# Fitting a nanobody to a MerR-type helix-turn-helix domain

A histidine stands at the centre of this site, on a helix that also presents an aspartate, a tyrosine, an arginine and a lysine. The target is an HTH merR-type domain-containing protein from Pseudomonadota, and the binder is a nanobody. Every structure and every change in binding described here comes from computation, not experiment.

Target: MLRIGEVAKQTGVSVDAIRHYTRKGLLAPSRDSSNRYQLYSGSDVQRVRFILQAKRLGYTLKEINEIVREAGQGRSPCPRVREIIEARIDENRQRVDELNAVQARMETALERWKSMPDGVPIGDSVCLLIEGETE

Starting nanobody: EVQLVESGGGLVQPGGSLRLSCAASGFTISDVENAWFRQAPGKEREFVAESEDNGTLTYGASVVGRFTMSRDDSKNTVYLQMNSLRAEDTAVYYCAAREWISLAKLIVYWGQGTLVTVSS

Here is the predicted structure of the unmutated complex.
Amino acid sequence: MLRIGEVAKQTGVSVDAIRHYTRKGLLAPSRDSSNRYQLYSGSDVQRVRFILQAKRLGYTLKEINEIVREAGQGRSPCPRVREIIEARIDENRQRVDELNAVQARMETALERWKSMPDGVPIGDSVCLLIEGETE
Amino acid sequence: EVQLVESGGGLVQPGGSLRLSCAASGFTISDVENAWFRQAPGKEREFVAESEDNGTLTYGASVVGRFTMSRDDSKNTVYLQMNSLRAEDTAVYYCAAREWISLAKLIVYWGQGTLVTVSS
Repeated sequence: MLRIGEVAKQTGVSVDAIRHYTRKGLLAPSRDSSNRYQLYSGSDVQRVRFILQAKRLGYTLKEINEIVREAGQGRSPCPRVREIIEARIDENRQRVDELNAVQARMETALERWKSMPDGVPIGDSVCLLIEGETE
Repeated sequence: EVQLVESGGGLVQPGGSLRLSCAASGFTISDVENAWFRQAPGKEREFVAESEDNGTLTYGASVVGRFTMSRDDSKNTVYLQMNSLRAEDTAVYYCAAREWISLAKLIVYWGQGTLVTVSS
């Protein structure tokens, strides 16, 4: 049985992260009645390692908790695991496309601005560079 | 310097309402996970509410349906609306901000707490 600092040392995970996982129900420490320390098992250490592996693949703690609960109920989590990452890949592809579009717009604007002189705003004007960008 | 300052605590009668505020400085509240915890005298700190990784709000079983968490990004402030208060809600309420520095490293910032007393 391990105290929280020993779990942190063995896994490379911060104490605050271990407390967070414990609160979410992903870890199940027992309490030493004589000194009130929370005591973690080797099963908890393996669970921390699993959480890190899943986070590296982009799963949220909510999704990880769902996966763990399903496995604990004797059902295969594999169909749900595939479903989540497939949806995430589609979402990420869309965000990459959006970011690429923004980058291209920024590069185009800067190229135009290289030939523009500095200006002091007049009237309602704030910045001639930005205001000069039509649509 | 990161700071969280709670306010809005006080004495209220059972069935009453309070709104707690948590003003943040030194970081932007929309960049981190936000949570509320409470601690009654002689008891362990209890989860009250949180904004999860995907922005979903989750509440502790003892407060669900009565408490609502919200935020105002323009004021960099998190709120806890507490309705239908009971004597059991008497506690010091803490705002927390949770920031993941890496996949393995979470840092938790705590406010100083604000006392809520529910009594007849």

Residues are numbered sequentially along each chain, not by an antibody scheme. All mutations are in the nanobody, and each design is built on and compared with the working design, the best so far.

## CDR3 and the surface around His20

Q: What does N54F + L106E do to the starting nanobody?

A: Predicted affinity falls steeply. In CDR3, Leu106 lies against the target's Asp16, Ala17 and His20, and its backbone hydrogen-bonds to Ser14. Asn54 in CDR2 has no steady contact. The mutant has no reliable pose, so explanations are inferences, but glutamate would bring negative charge beside Asp16.

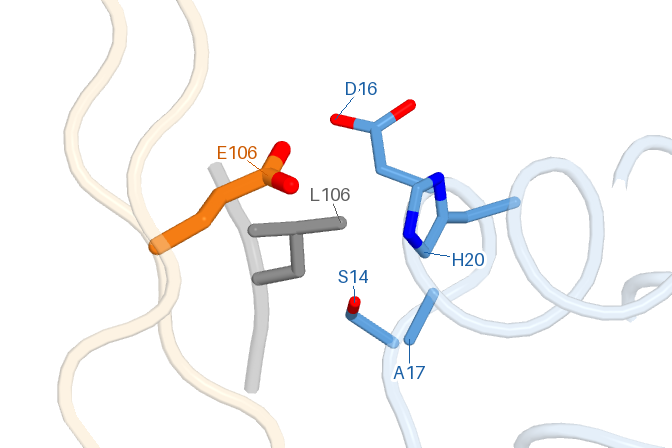
L106E beside the target's Ser14, Asp16, Ala17 and His20, with the old side chain gray, the new one orange and target residues blue. Each close-up shows one of several predicted models, with close polar atoms joined by dashes; a bond that most other predictions lack is treated as absent in the text.

Q: How does N54A + R98S + L103I fare?

A: It is predicted to be very damaging, and no dependable complex emerges. In CDR3, Arg98 rests on the target's His20, while Leu103 packs against Lys55 and Arg56 and makes a backbone hydrogen bond to Lys55. Serine may be too short to cover His20, and isoleucine branches closer to the backbone than leucine. Neither effect is isolated.

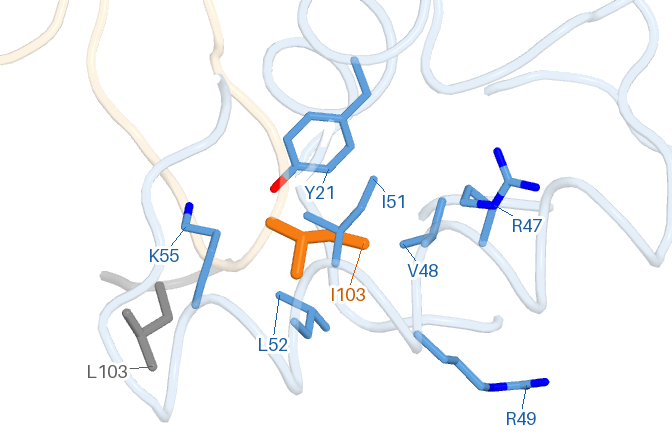
L103I, laid onto the earlier pose, with target residues including Tyr21, Leu52 and Lys55.

Q: What follows from D53E + A104Y + K105R?

A: Computed binding goes down sharply, leaving the pose uncertain. Asp53 in CDR2 contacts the target's Thr60, and Lys105 in CDR3 only grazes Ser14. Its neighbour Ala104 sits against the target's Val13 and pairs backbone to backbone with Ser14. So close an approach may leave little room for tyrosine.

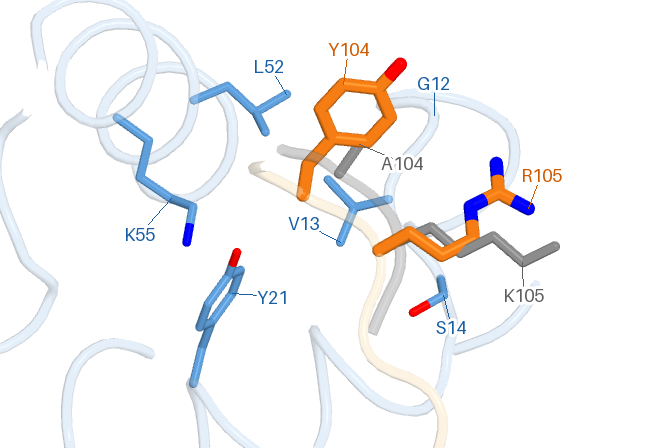
A104Y and K105R near the target's Gly12, Val13 and Ser14.

Q: What happens with A104I + L106N + I107Y, all in CDR3?

A: Predicted binding is greatly reduced, and the nanobody cannot be placed with confidence. Ile107 merely brushes the target's Asp16, but the other two positions hold the loop against Ser14. Isoleucine may crowd that pairing, while asparagine offers Ala17 and His20 less nonpolar surface than leucine does.

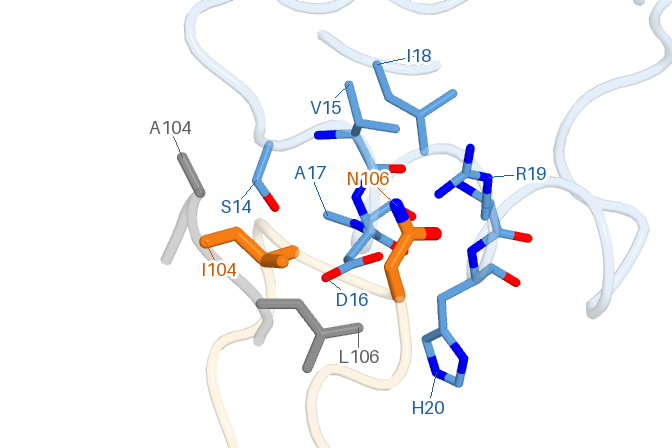
A104I and L106N, laid onto the earlier pose, with the target's Ser14 through His20.

Q: What is the effect of N54S + K105L + V108N?

A: It is predicted to diminish binding severely, with no trustworthy pose. Of the original residues, only Val108 in CDR3 has substantial contacts, packing on the target's Asp16 and hydrogen-bonding to it through the backbone. Asparagine could disturb this, though the contacts do not clearly explain so large a loss.

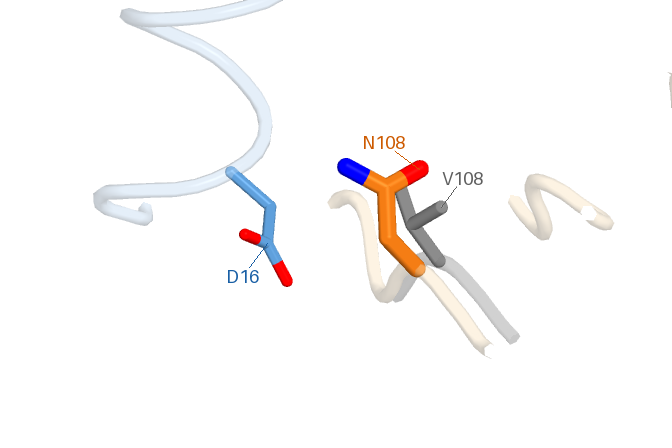
V108N next to the target's Asp16.

Q: How does CDR3 respond to R98S + L103S + L106W?

A: Predicted affinity falls a long way, and the binding mode is unresolved. The serines would remove much of the packing on the target's His20, Lys55 and Arg56. Tryptophan may also be too large for the place Leu106 fills.

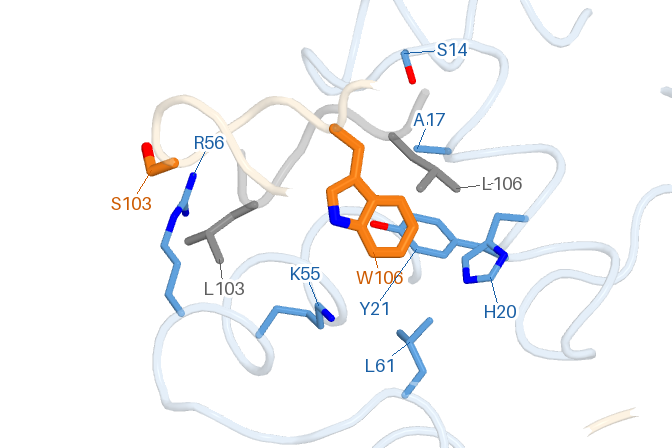
L106W and L103S with the target's Ala17, His20, Tyr21, Lys55 and Arg56.

Q: What about R98K + L106R + V108I?

A: This design is predicted to be highly damaging and yields no credible pose. Lysine keeps the positive charge that Arg98 holds near the target's Arg23, and isoleucine only modestly enlarges the valine on Asp16. Arginine at 106 is the most drastic change, putting charge where leucine covers Ala17 and His20.

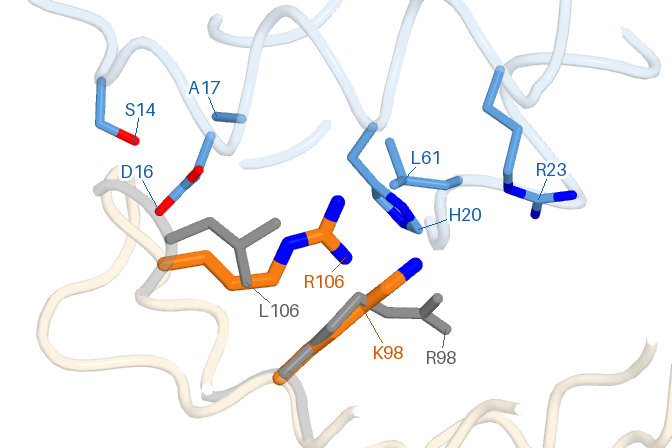
L106R and R98K, laid onto the earlier pose, near the target's Asp16, His20 and Arg23.

Q: What comes of A104L + V108E?

A: Computed binding goes down, though less steeply, and the pose is again unreliable. Leucine adds bulk where alanine meets the target's Val13, and glutamate replaces the valine on Asp16 with a like charge. Crowding, repulsion or both could be responsible.

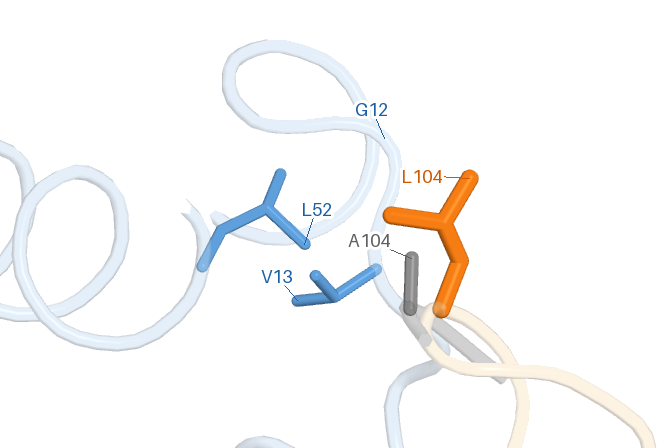
A104L by the target's Gly12, Val13 and Leu52.

## CDR2 and the target's lysines

Q: How does E52L + T56S + K105D compare with the working design, still the starting nanobody?

A: Predicted binding is much reduced, with no settled complex. Leucine cannot keep the salt bridge from Glu52 in CDR2 to the target's Lys24, and may offer too little in return. Thr56 and Lys105 have only glancing contacts, with the target's Lys62 and Ser14 respectively.

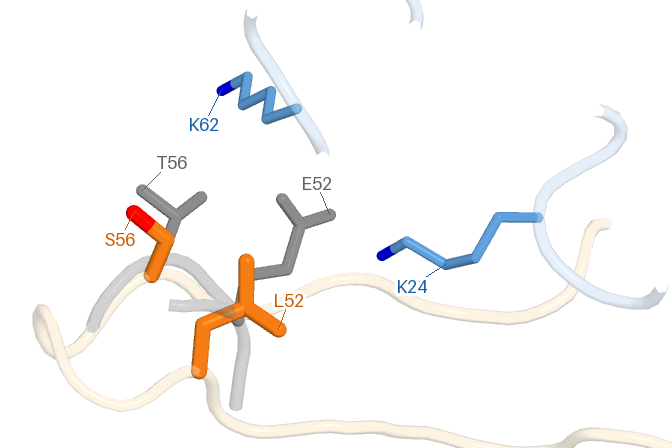
E52L and T56S, laid onto the earlier pose, with the target's Lys24 and Lys62.

Q: What does E52W + N54D + E99K do?

A: It is predicted to be advantageous and becomes the working design. Trp52 gives up the salt bridge but packs against the target's Lys24, Leu61, Lys62 and Asn65. Its broad ring suits leucine and the hydrocarbon stems of lysines, which may repay the lost charge pair. Asp54 now touches Lys62, while position 99 in CDR3 has no steady contact before or after.

Elsewhere, the nanobody's Glu33 gains a hydrogen bond to His20, and its Asp53 packs on Leu61 and hydrogen-bonds to the Lys62 backbone. Val108 loses its backbone bond to the target's Asp16. The three mutations share the credit.

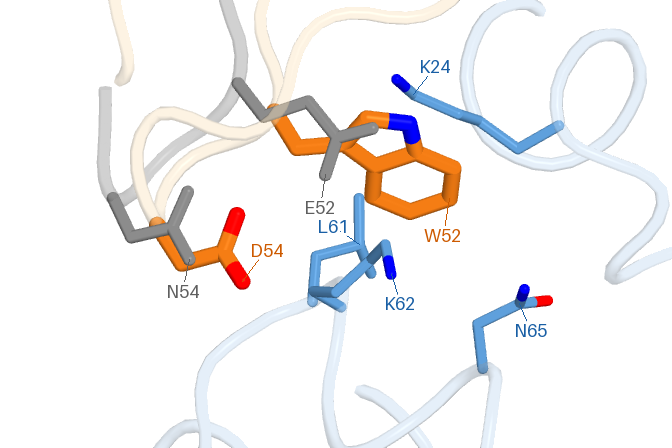
E52W and N54D among the target's Lys24, Leu61, Lys62 and Asn65.

Q: On this new background, how does E50I + D54S + L103F fare?

A: Predicted affinity falls heavily, and no clear pose remains. Glu50 in CDR2 forms salt bridges with the target's Arg23 and Lys24, which isoleucine cannot do. Serine removes the negative charge beside Lys62, and phenylalanine may fit poorly where Leu103 meets Lys55 and Arg56.

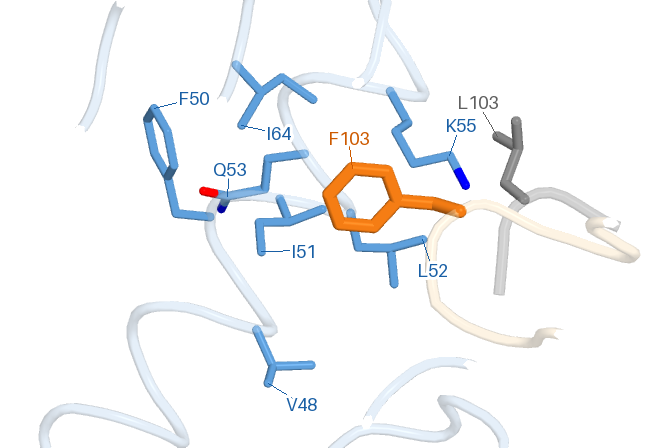
L103F, laid onto the earlier pose, with target residues including Ile51, Leu52 and Lys55.

Q: What is the result of W52F + D54E + V108T?

A: Predicted binding is reduced. Glu54 gains a salt bridge to the target's Lys62, and Thr108 hydrogen-bonds to Asp16 where valine packed. However, Phe52 reaches only Lys24, giving up Leu61, Lys62 and Asn65. The nanobody's Asp53 also loses hold of Leu61, and its framework Phe37 leaves Arg23. The new polar contacts apparently do not make up for the lost packing.

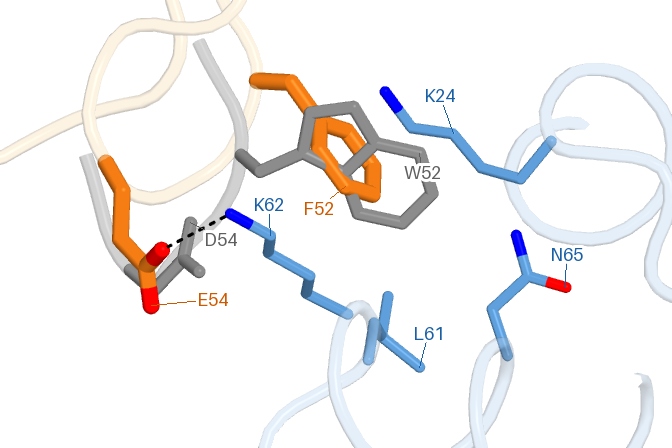
W52F and D54E with the target's Lys24, Leu61, Lys62 and Asn65.

Q: What happens with E50S + L103M?

A: It is predicted to diminish binding greatly, and the model finds no convincing placement. Serine forfeits the salt bridges to the target's Arg23 and Lys24. Methionine is a fairly mild substitute for the leucine on Lys55 and Arg56, so the lost charge is the likelier cause, although position 50 never changes alone.

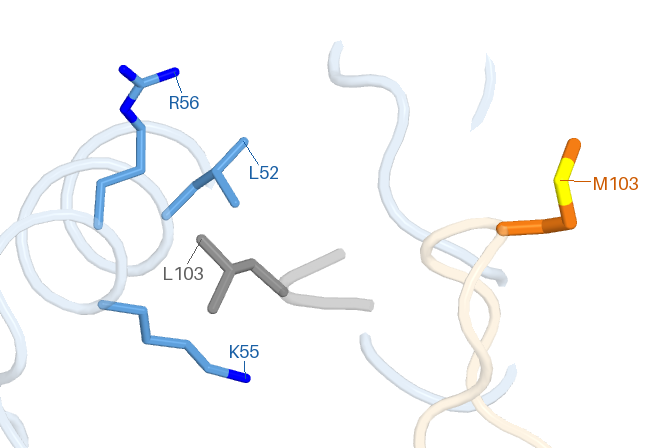
L103M, laid onto the earlier pose, beside the target's Leu52, Lys55 and Arg56.

## The span from His20 to Lys62

Q: What is the effect of R98F + K105D in CDR3?

A: Computed binding goes up markedly, and both mutations join the working design. Arg98 packs on the target's His20 but holds a positive charge near Arg23 and Lys24. Phe98 keeps the His20 contact and packs on Arg23 too, plausibly replacing repulsion with a favorable aromatic surface. Asp105 only skims Ser14, where lysine had come to pack.

The nanobody's Glu33 gains a salt bridge to Lys24 and its Trp100 reaches Leu61, while framework Phe47 loses Arg23. The contacts point to R98F, but it is not tested alone.

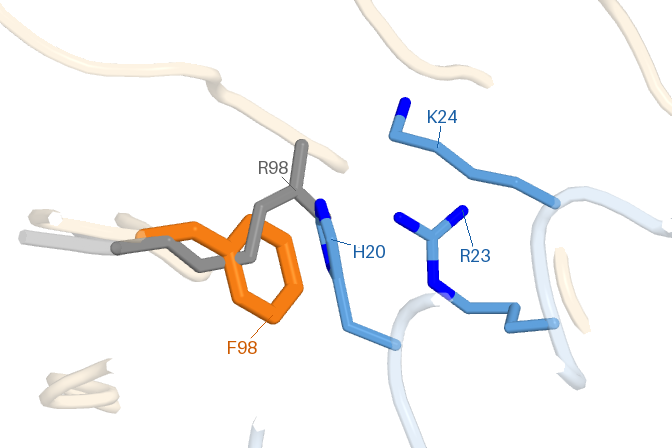
R98F with the target's His20, Arg23 and Lys24.

Q: How does CDR2 respond to W52Y + D53E + T56S?

A: Predicted affinity falls. Tyr52 keeps the target's Lys24 and Lys62 but misses Leu61 and Asn65. Asp53 packs on Thr60 and Leu61 and hydrogen-bonds to the backbone of Leu61 and Lys62, whereas the longer Glu53 makes no lasting contact. Ser56 swaps packing on Lys62 for a hydrogen bond, which seems insufficient compensation.

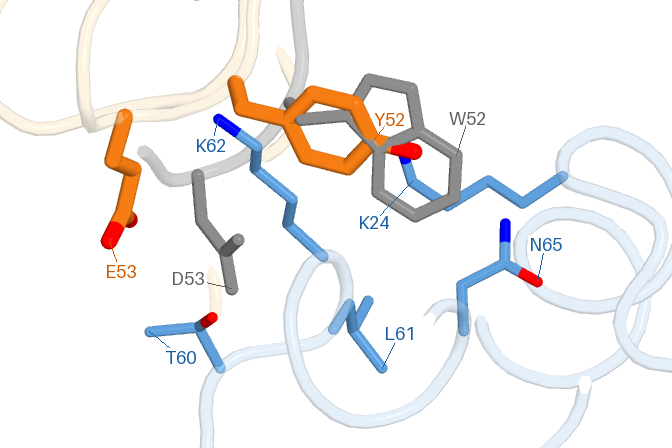
W52Y and D53E near the target's Lys24, Thr60, Leu61, Lys62 and Asn65.

Q: What does D54L + F98W do?

A: It is predicted to be strongly damaging. Trp98 keeps the packing on the target's His20 and Arg23 and adds a hydrogen bond to His20. Leu54, now uncharged, contacts Thr60 instead of Lys62. The nanobody's Trp100 loses Leu61 and its Val108 loses Asp16. The larger ring may displace CDR3, or the missing charge may matter, but the two cannot be separated.

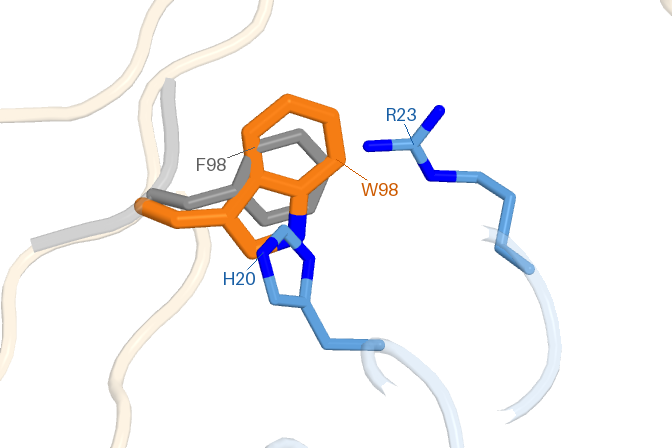
F98W against the target's His20 and Arg23.

## What this target wants

The best design overall carries E52W + N54D + R98F + E99K + K105D. Its predicted binding is far better than the starting nanobody's, and its interface is modelled with confidence.

Final nanobody: EVQLVESGGGLVQPGGSLRLSCAASGFTISDVENAWFRQAPGKEREFVAESWDDGTLTYGASVVGRFTMSRDDSKNTVYLQMNSLRAEDTAVYYCAAFKWISLADLIVYWGQGTLVTVSS

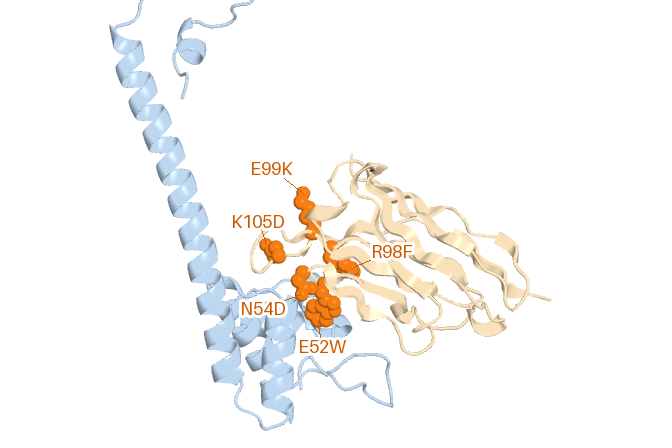
The whole final complex, with the target pale blue, the nanobody pale orange and the side chains that differ from the start as orange spheres.

Because mutations come in groups, preferences at single positions remain inferences. The predictions favor aromatic packing on this positively charged surface: tryptophan at nanobody position 52, spanning the target's Lys24, Leu61, Lys62 and Asn65, and phenylalanine at 98, on His20 and Arg23. They also favor acidic neighbours, with the nanobody's Glu33 and Glu50 meeting Lys24, its short Asp53 at the backbone of Leu61 and Lys62, and its Asp54 beside Lys62.

In CDR3, they favor keeping Trp100 on the target's Ala17, Tyr21 and Leu61, leucines at 103 and 106, valine at 108, and a small alanine at 104, where the backbone pairs with the target's Ser14. They argue against bulk at 104, charge at 106, removing the acid at 50, shrinking the ring at 52, and trading broad packing for an extra hydrogen bond or salt bridge.